Reading substitutions in a nanobody against a DUF1496 protein

The starting design is a nanobody that rests all three of its binding loops, CDR1, CDR2 and CDR3, against a DUF1496 domain-containing protein from Burkholderiales. Every structure and outcome here comes from computational prediction, and none is confirmed by experiment.

Target sequence: MPEGPLQVGAPDPERETSPILDEDEMEDIEPAGPGGSCQFNGVVFRLGDYVLSGSELLRCETPGVWVREGELRTDRLGRS

Starting nanobody sequence: EVQLQASGGGLVQAGGSLRLSCAASGSIDADILWAWYRQSPGKERELVAKSLGEKTHLADSVKGRFTISNDAAKNTVDLQMNSLKPEDTAVYYCNARLFYLGSGYWYYPDVWGQGTQVTVSS

A model of the two together, with the target as the first chain:
């Protein structure tokens, strides 16, 4: 069974990552982005996708913008 | 299977307060992204508030009047509604999106509660 959002790691300044904002900051930003997508470290994701950056859950809420949803408790769960 | 039970609606005069609650069934080994939506007749359902862990967001139309909170130990979310206005009249729905921990799969099911009517009279 599939489990959890894709872990994408920390933003790499050498690669393209769409801006990461709080939902409240969206009021100050006009949506502008490529064709209904977001990027993280050069990888393209679609509107509505979730990714996990470390423990922080992000959602591609609007083209070219990741919105912070909160933190998941992923670092406390089982390692083999 | 996870089920949500919402409560706390009713009729109140403008300026009054109500507190909505939503509880998830059973023991849940997942992080929960809670949301409250509302829908008035003939209109699209709109987001009122959402909460994950300590992070919260409120729609502009309710900022300063509503507060969202969750209790991870009880798997509940509350929406405290103060300074109610007639335009807050709607059916309110709780929603929980479940994030089960694991290795990189795309699985985050969501569950909806039954609607609860809130009516604000002038």
């Amino acid at each position: 069974m599939p489990e959890g959002p894709l872990q994408v790691g920390a933003p790499d300044p050498e690669r393209e990552t769409s801006p990461i904002l709080d939902e409240d900051e969206m009021e100050d930003i006009e949506p502008a982005g490529p064709g209904g997508s977001c990027q993280f470290n050069g990888v393209v994701f679609r509107l509505g996708d979730y990714v996990l950056s470390g423990s922080e859950l992000l959602r591609c809420e609007t083209p070219g913008v990741w919105v912070r949803e909160g933190e998941l408790r992923t670092d406390r769960l089982g390692r083999s | 299977e996870v089920q949500l039970q919402a409560s706390g609606g009713g009729l109140v005069q403008a300026g009054g307060s109500l507190r909505l609650s939503c509880a998830a069934s059973g023991s849940i080994d997942a992080d929960i992204l809670w949301a409250w939506y509302r829908q008035s007749p003939g209109k699209e359902r709109e987001l009122v508030a959402k909460s994950l862990g300590e992070k919260t967001h409120l729609a502009d139309s309710v900022k300063g009047r509503f507060t969202i909170s969750n209790d991870a130990a009880k798997n509940t979310v509350d929406l405290q509604m103060n300074s109610l206005k007639p335009e807050d009249t709607a059916v309110y729905y709780c929603n929980a999106r479940l994030f089960y921990l694991g290795s990189g799969y795309w699985y985050y099911p969501d569950v909806w509660g039954q609607g609860t009517q809130v009516t604000v009279s002038s």

Residues are numbered sequentially along each chain, not by an antibody scheme. The binder's L52 in CDR2 and F99 in CDR3 share a greasy patch formed by target L57 and L72. Beside it, binder K50, K55 and K63 form salt bridges with acidic target residues, while CDR3 reaches target Y50 and the N-terminal segment. Each round makes substitutions in the template, the best design so far, and is compared with it.

What happens with D31→Y in CDR1 and H57→T in CDR2? The pair ranks worse. Tyrosine keeps the hydrogen bond to the backbone of target R73 and spreads onto target L77, but the shorter threonine lacks the histidine's hydrogen bond to target D24. Binder F99 also leaves target L72. Either substitution could be responsible.

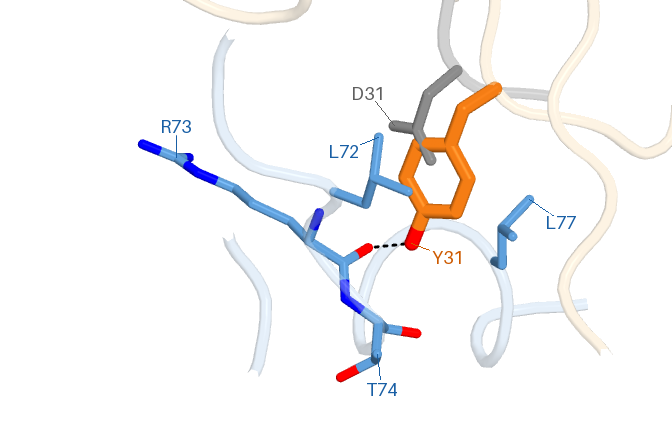
D31→Y beside target L72, R73, T74 and L77, with the old side chain gray, the new one orange and target residues blue. In every panel, a dashed line is a polar contact in that particular model; the text counts only contacts that most of the models share.

How does L52→K in CDR2 fare? The variant is far less likely to bind, by the model. Leucine lies against target L57, E69, G70 and L72, whereas the lysine variant has no reliable placement on the target. Although a glutamate is nearby, burying a charge between leucines is probably too costly.

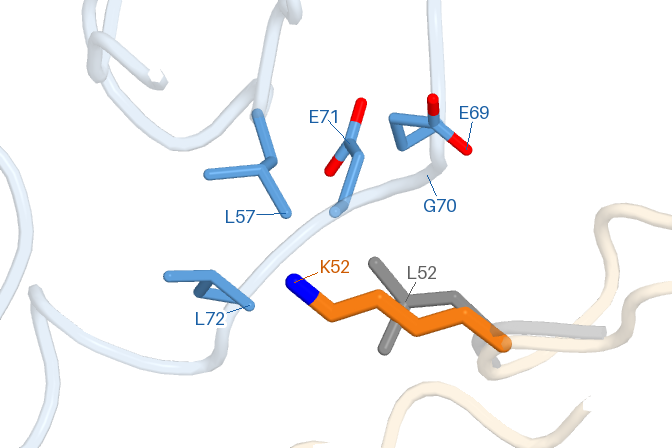
L52→K, overlaid on the earlier design's pose, with target L57, E69, G70, E71 and L72.

What does L52→F do? The modelled interface deteriorates. Phenylalanine retains the leucine's partners and adds target E71, so a longer reach does not guarantee a better design. A flat, rigid ring may suit this spot less well than a branched aliphatic side chain.

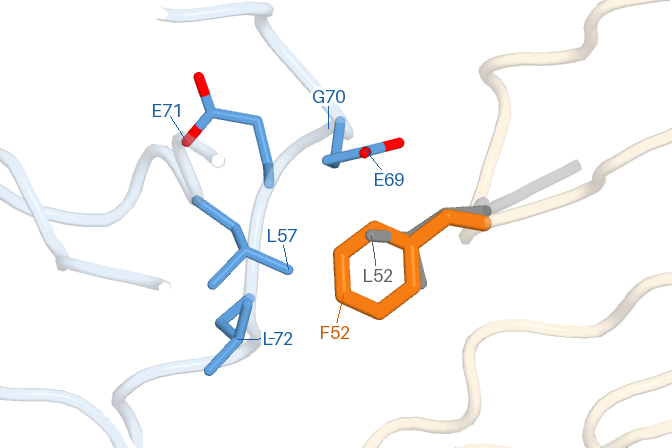
L52→F among target L57, E69, G70, E71 and L72.

How do L52→H and, in CDR3, F99→M perform together? They underperform in silico. Histidine hydrogen-bonds to the backbone of target E69 and E71 but gives up target L57. Methionine meets the same partners as phenylalanine: target P5, Y50, L57 and L72. Trading nonpolar packing for polar bonds may be the cost, though the substitutions cannot be separated.

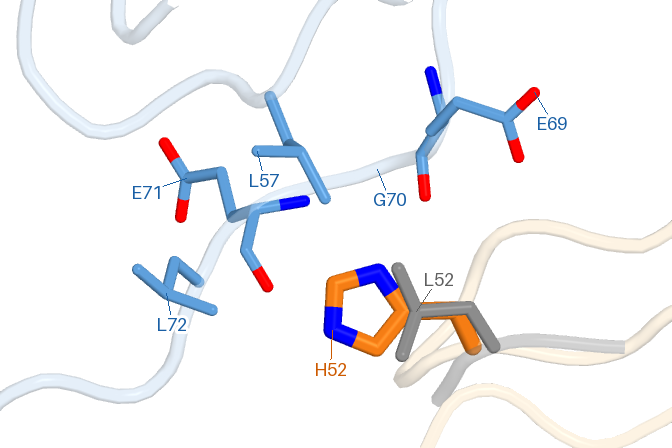
L52→H with target L57 and the stretch from E69 to L72.

What is the effect of F99→L by itself? The ranking stays about level. The smaller leucine only grazes target L57 and L72 and loses target P5 and Y50. Meanwhile binder W106 reaches target Y50 and binder D29 forms a salt bridge with target R76, which may compensate. The template keeps its phenylalanine.

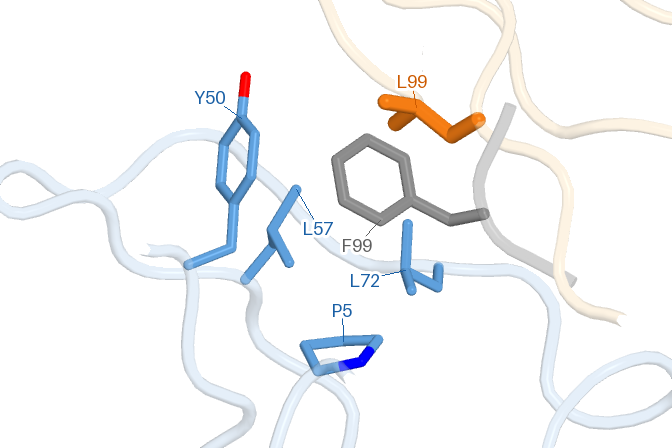
F99→L near target P5, Y50, L57 and L72.

Where does L52→Y leave the design? It ranks far worse, and the model cannot settle on a binding position. Phenylalanine already falls short here, and tyrosine adds a hydroxyl to the same ring. Extra length and polarity are plausibly both unwelcome where leucine meets target L57 and L72.

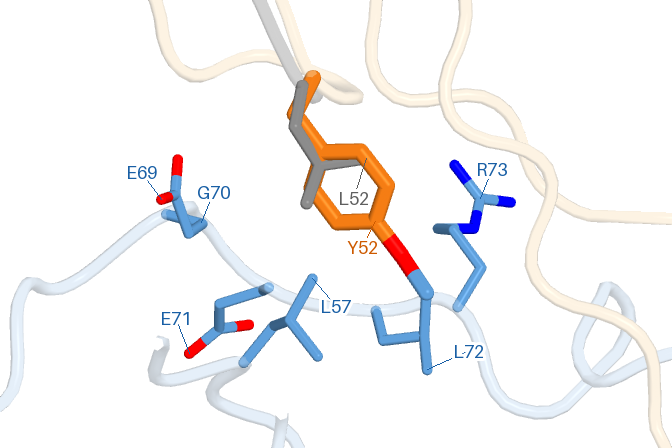
L52→Y with target L57 and residues E69 through R73.

What comes of G53→N in CDR2 with P109→D in CDR3? The combination is predicted to boost binding and becomes the template. Neither original residue holds a steady target contact. Asparagine now hydrogen-bonds to the backbone of target E71, while the aspartate has no lasting partner at this stage. Binder W106 also moves from target L6 to target Q7, L52 and L72. The new bond and the resettled tryptophan may both help, but neither substitution can be credited alone.

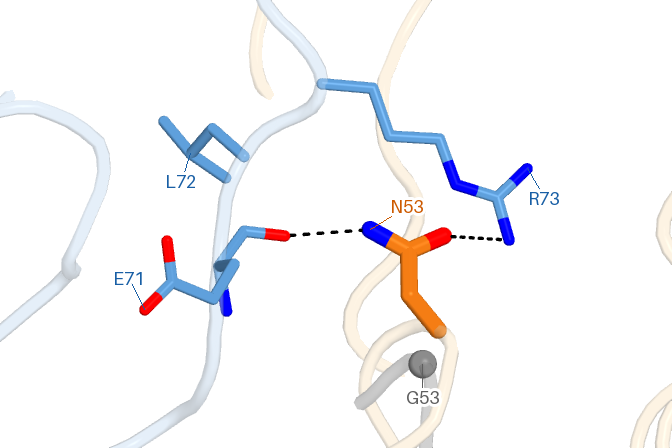
G53→N next to target E71, L72 and R73.

How does the new template respond to R97→K and F99→Y, both in CDR3? The modelled interface deteriorates sharply. Lysine still touches target Y50 but lacks the arginine's hydrogen bond to it. The new tyrosine loses contact with that ring, as does binder Y108. A loosened hold on target Y50 seems to outweigh any relief from moving positive charge away from target R59, although each substitution's share is unknown.

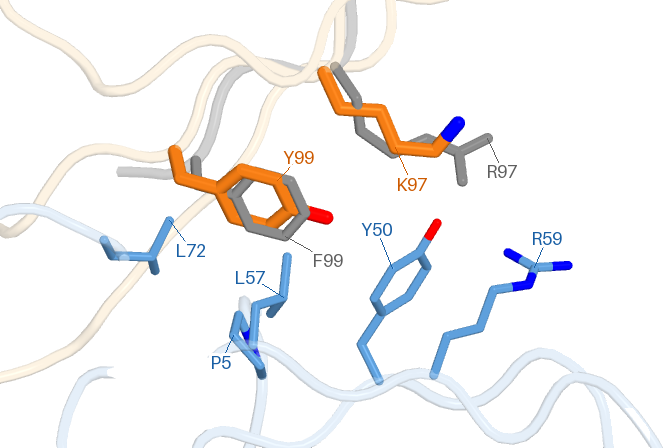
F99→Y and R97→K with target P5, Y50, L57, R59 and L72.

What follows when F99→L is combined with Y107→H in CDR3? This variant underperforms in silico. Leucine again makes only glancing contact with target L57 and L72, and binder R97 stops packing against target Y50. The light contact of binder Y107 with target P2, E3 and G4 shrinks to E3 alone. The earlier tolerance of F99→L casts suspicion on the histidine, but that result comes from a different template.

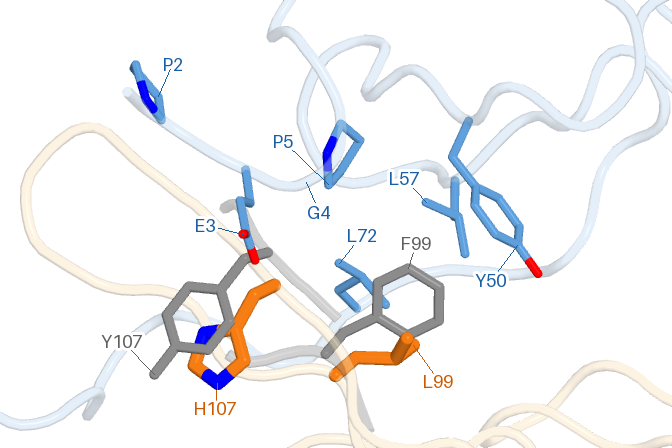
F99→L and Y107→H with target P2 through P5, Y50, L57 and L72.

What does Y100→F in CDR3 bring? Predicted binding is essentially unchanged. Neither ring makes steady contact with the target, so removing the hydroxyl probably has little to disturb. The template retains Y100.

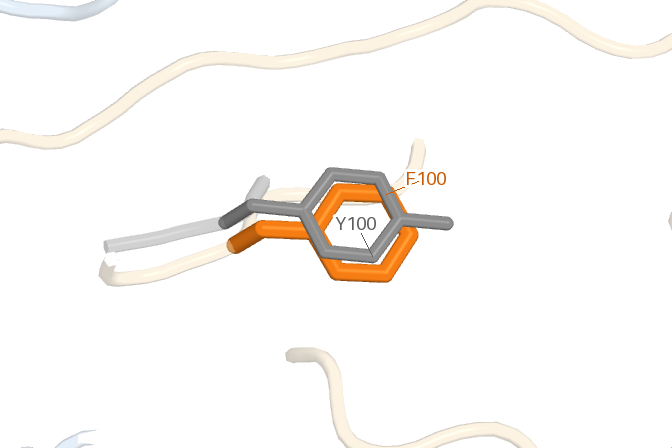
Y100→F, with no target residue near enough to be drawn.

How does D31→N in CDR1 turn out? It outperforms the template in silico and is carried forward. Asparagine preserves the contact with target L72 and R73 and the hydrogen bond to the R73 backbone, while giving up a salt bridge with target R76. Around it, binder D29 settles against target L77, binder W106 reaches target T74, and binder Y107 forms a backbone hydrogen bond with target G4. A neutral amide may be easier to bury beside a leucine than a carboxylate is, letting the neighboring loops seat better.

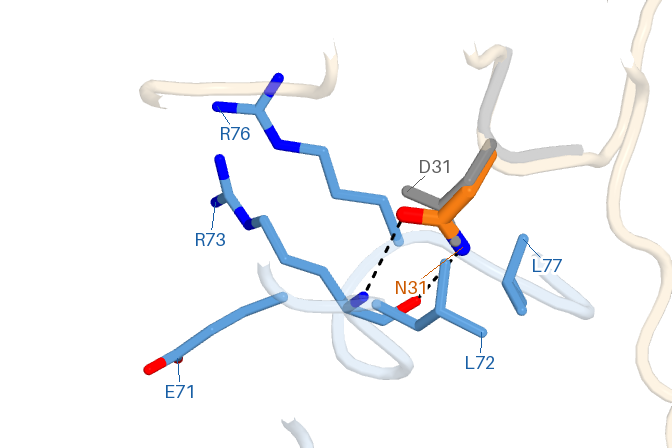
D31→N beside target E71, L72, R73, R76 and L77.

What results from H57→K in CDR2 together with Y107→N? The design is less likely to bind, by the model. Lysine stays against target E23 but drops the hydrogen bond to target D24. Asparagine hydrogen-bonds to the backbone of target E3 and G4, yet loses the tyrosine's contact with target M1. Binder R97 also loses its packing against target Y50. This round alone cannot apportion the loss.

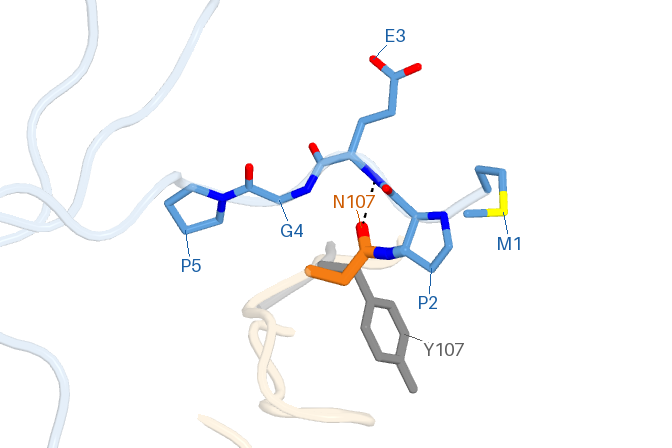
Y107→N along target residues M1 through P5.

And what about H57→K alone? It ranks much the same as the template, which keeps its histidine. Lysine remains beside target E23 and exchanges the bond to target D24 for one to the backbone of target R68, apparently an even trade. This points to Y107→N as the likelier liability in the previous round, perhaps because a small amide cannot replace the ring's packing.

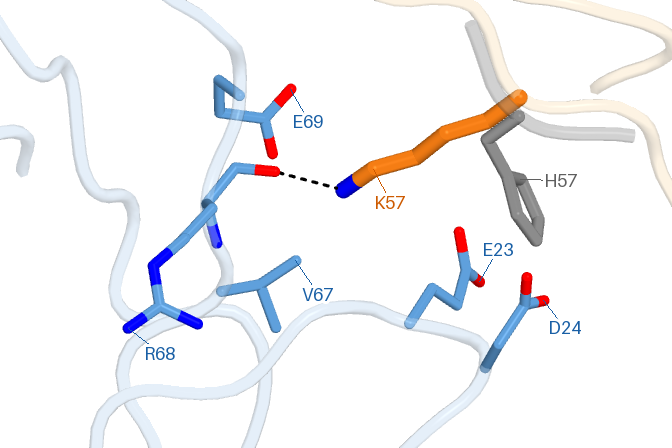
H57→K with target E23, D24, V67, R68 and E69.

How do N31→L in CDR1 and W106→Y in CDR3 fare? They are predicted to diminish binding greatly. Leucine touches target L72, R76 and L77, but the hydrogen bond to the R73 backbone disappears. Tryptophan spans target P5, L52, L72, T74 and L77. The smaller tyrosine keeps most of these and bonds to the L72 backbone, but loses T74 and the backbone link to target G4. Binder D29 also lets go of target L77 and G78. Either substitution, or both, may unsettle this edge of the site.

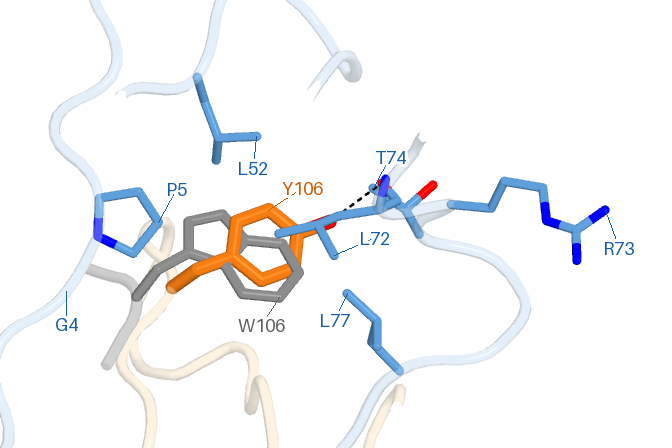
W106→Y among target G4, P5, L52, L72, R73, T74 and L77.

What is the outcome of N53→Q in CDR2 with Y108→L in CDR3? The modelled interface holds roughly steady, and the template stands. Glutamine lies against target R73 without the asparagine's bond to the E71 backbone. Leucine keeps target Y50 but releases target P2, while binder L101 gains target T74. The lost contacts seem dispensable here, unless opposing effects cancel.

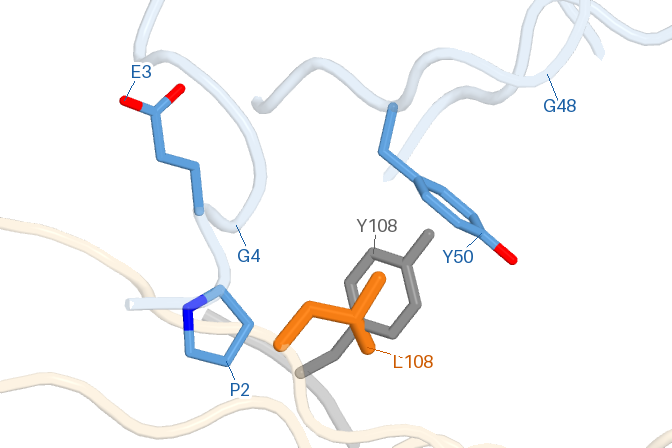
Y108→L near target P2, E3, G4, G48 and Y50.

What happens with L52→G? The variant ranks far worse. Glycine has no side chain to lay against target L57, E69, G70 and L72, and nearby binder K55 loses target G70 too. An unfilled gap and a more flexible loop are likely explanations. Alongside the lysine and aromatic results, this suggests the position needs a nonpolar side chain of about leucine's size.

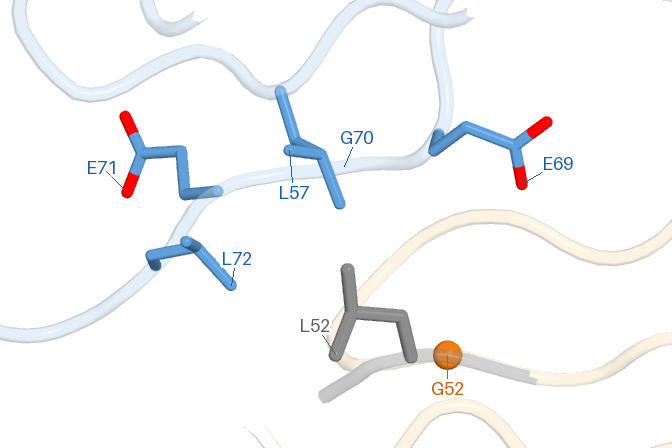
L52→G facing target L57, E69, G70, E71 and L72.

How does N31→D perform when paired with Y108→W? The pair is predicted to diminish binding. Aspartate keeps target L72 and R73, and tryptophan keeps target P2 and Y50, so the direct contacts do not explain the decline. Binder D29, however, loses target L77 and G78. The result agrees with the earlier preference for asparagine at binder position 31, though the tryptophan may contribute.

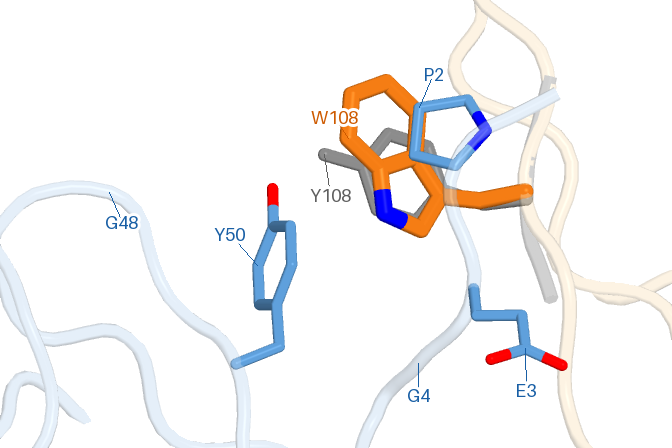
Y108→W near target P2, E3, G4, G48 and Y50.

What does K55→S in CDR2 do? It makes no appreciable difference in silico, so lysine stays. Lysine forms a salt bridge with target D22 and lies along target R68, E69 and G70, whereas serine merely brushes E69 through E71. The salt bridge may be worth little, as is common when water competes for both charges.

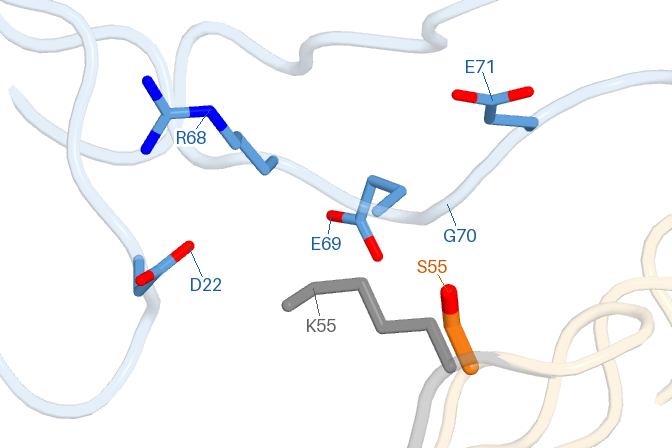
K55→S with target D22 and residues R68 through E71.

The best design overall carries G53→N, P109→D and D31→N. It ranks far better than the starting nanobody, and its predicted interface is moderately confident.

Final sequence: EVQLQASGGGLVQAGGSLRLSCAASGSIDANILWAWYRQSPGKERELVAKSLNEKTHLADSVKGRFTISNDAAKNTVDLQMNSLKPEDTAVYYCNARLFYLGSGYWYYDDVWGQGTQVTVSS

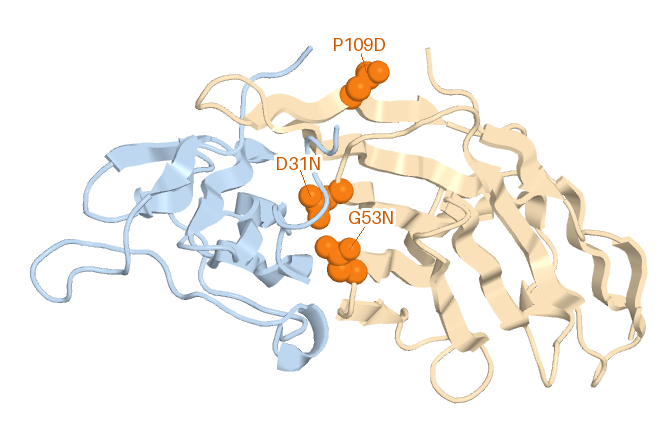
The whole final complex, with the target pale blue, the binder pale orange and side chains that differ from the start as orange spheres.

For this target, the predictions favor a well-fitted nonpolar center. Binder L52, against target L57 and L72, is the clearest requirement, with charged, aromatic and glycine replacements all to be avoided. Binder F99 and W106 extend that packing, and binder R97 holds target Y50. These are worth keeping, although the evidence against changing them comes from paired substitutions, and leucine is tolerated at 99 in the starting design.

At the rim, the predictions favor neutral asparagine at binder position 31, bonded to the backbone of target R73, and probably tyrosine at 107 beside the target's N-terminus. Binder N53 and D109, which touches target M1 in the final design, are supported as a pair. Binder K50 and K63 complement the target's acidic side but are untested, while positions 55, 57 and 100 each accept a substitution with little effect. Above all, the predictions favor preserving the central fit over adding bulk or polar bonds at its expense.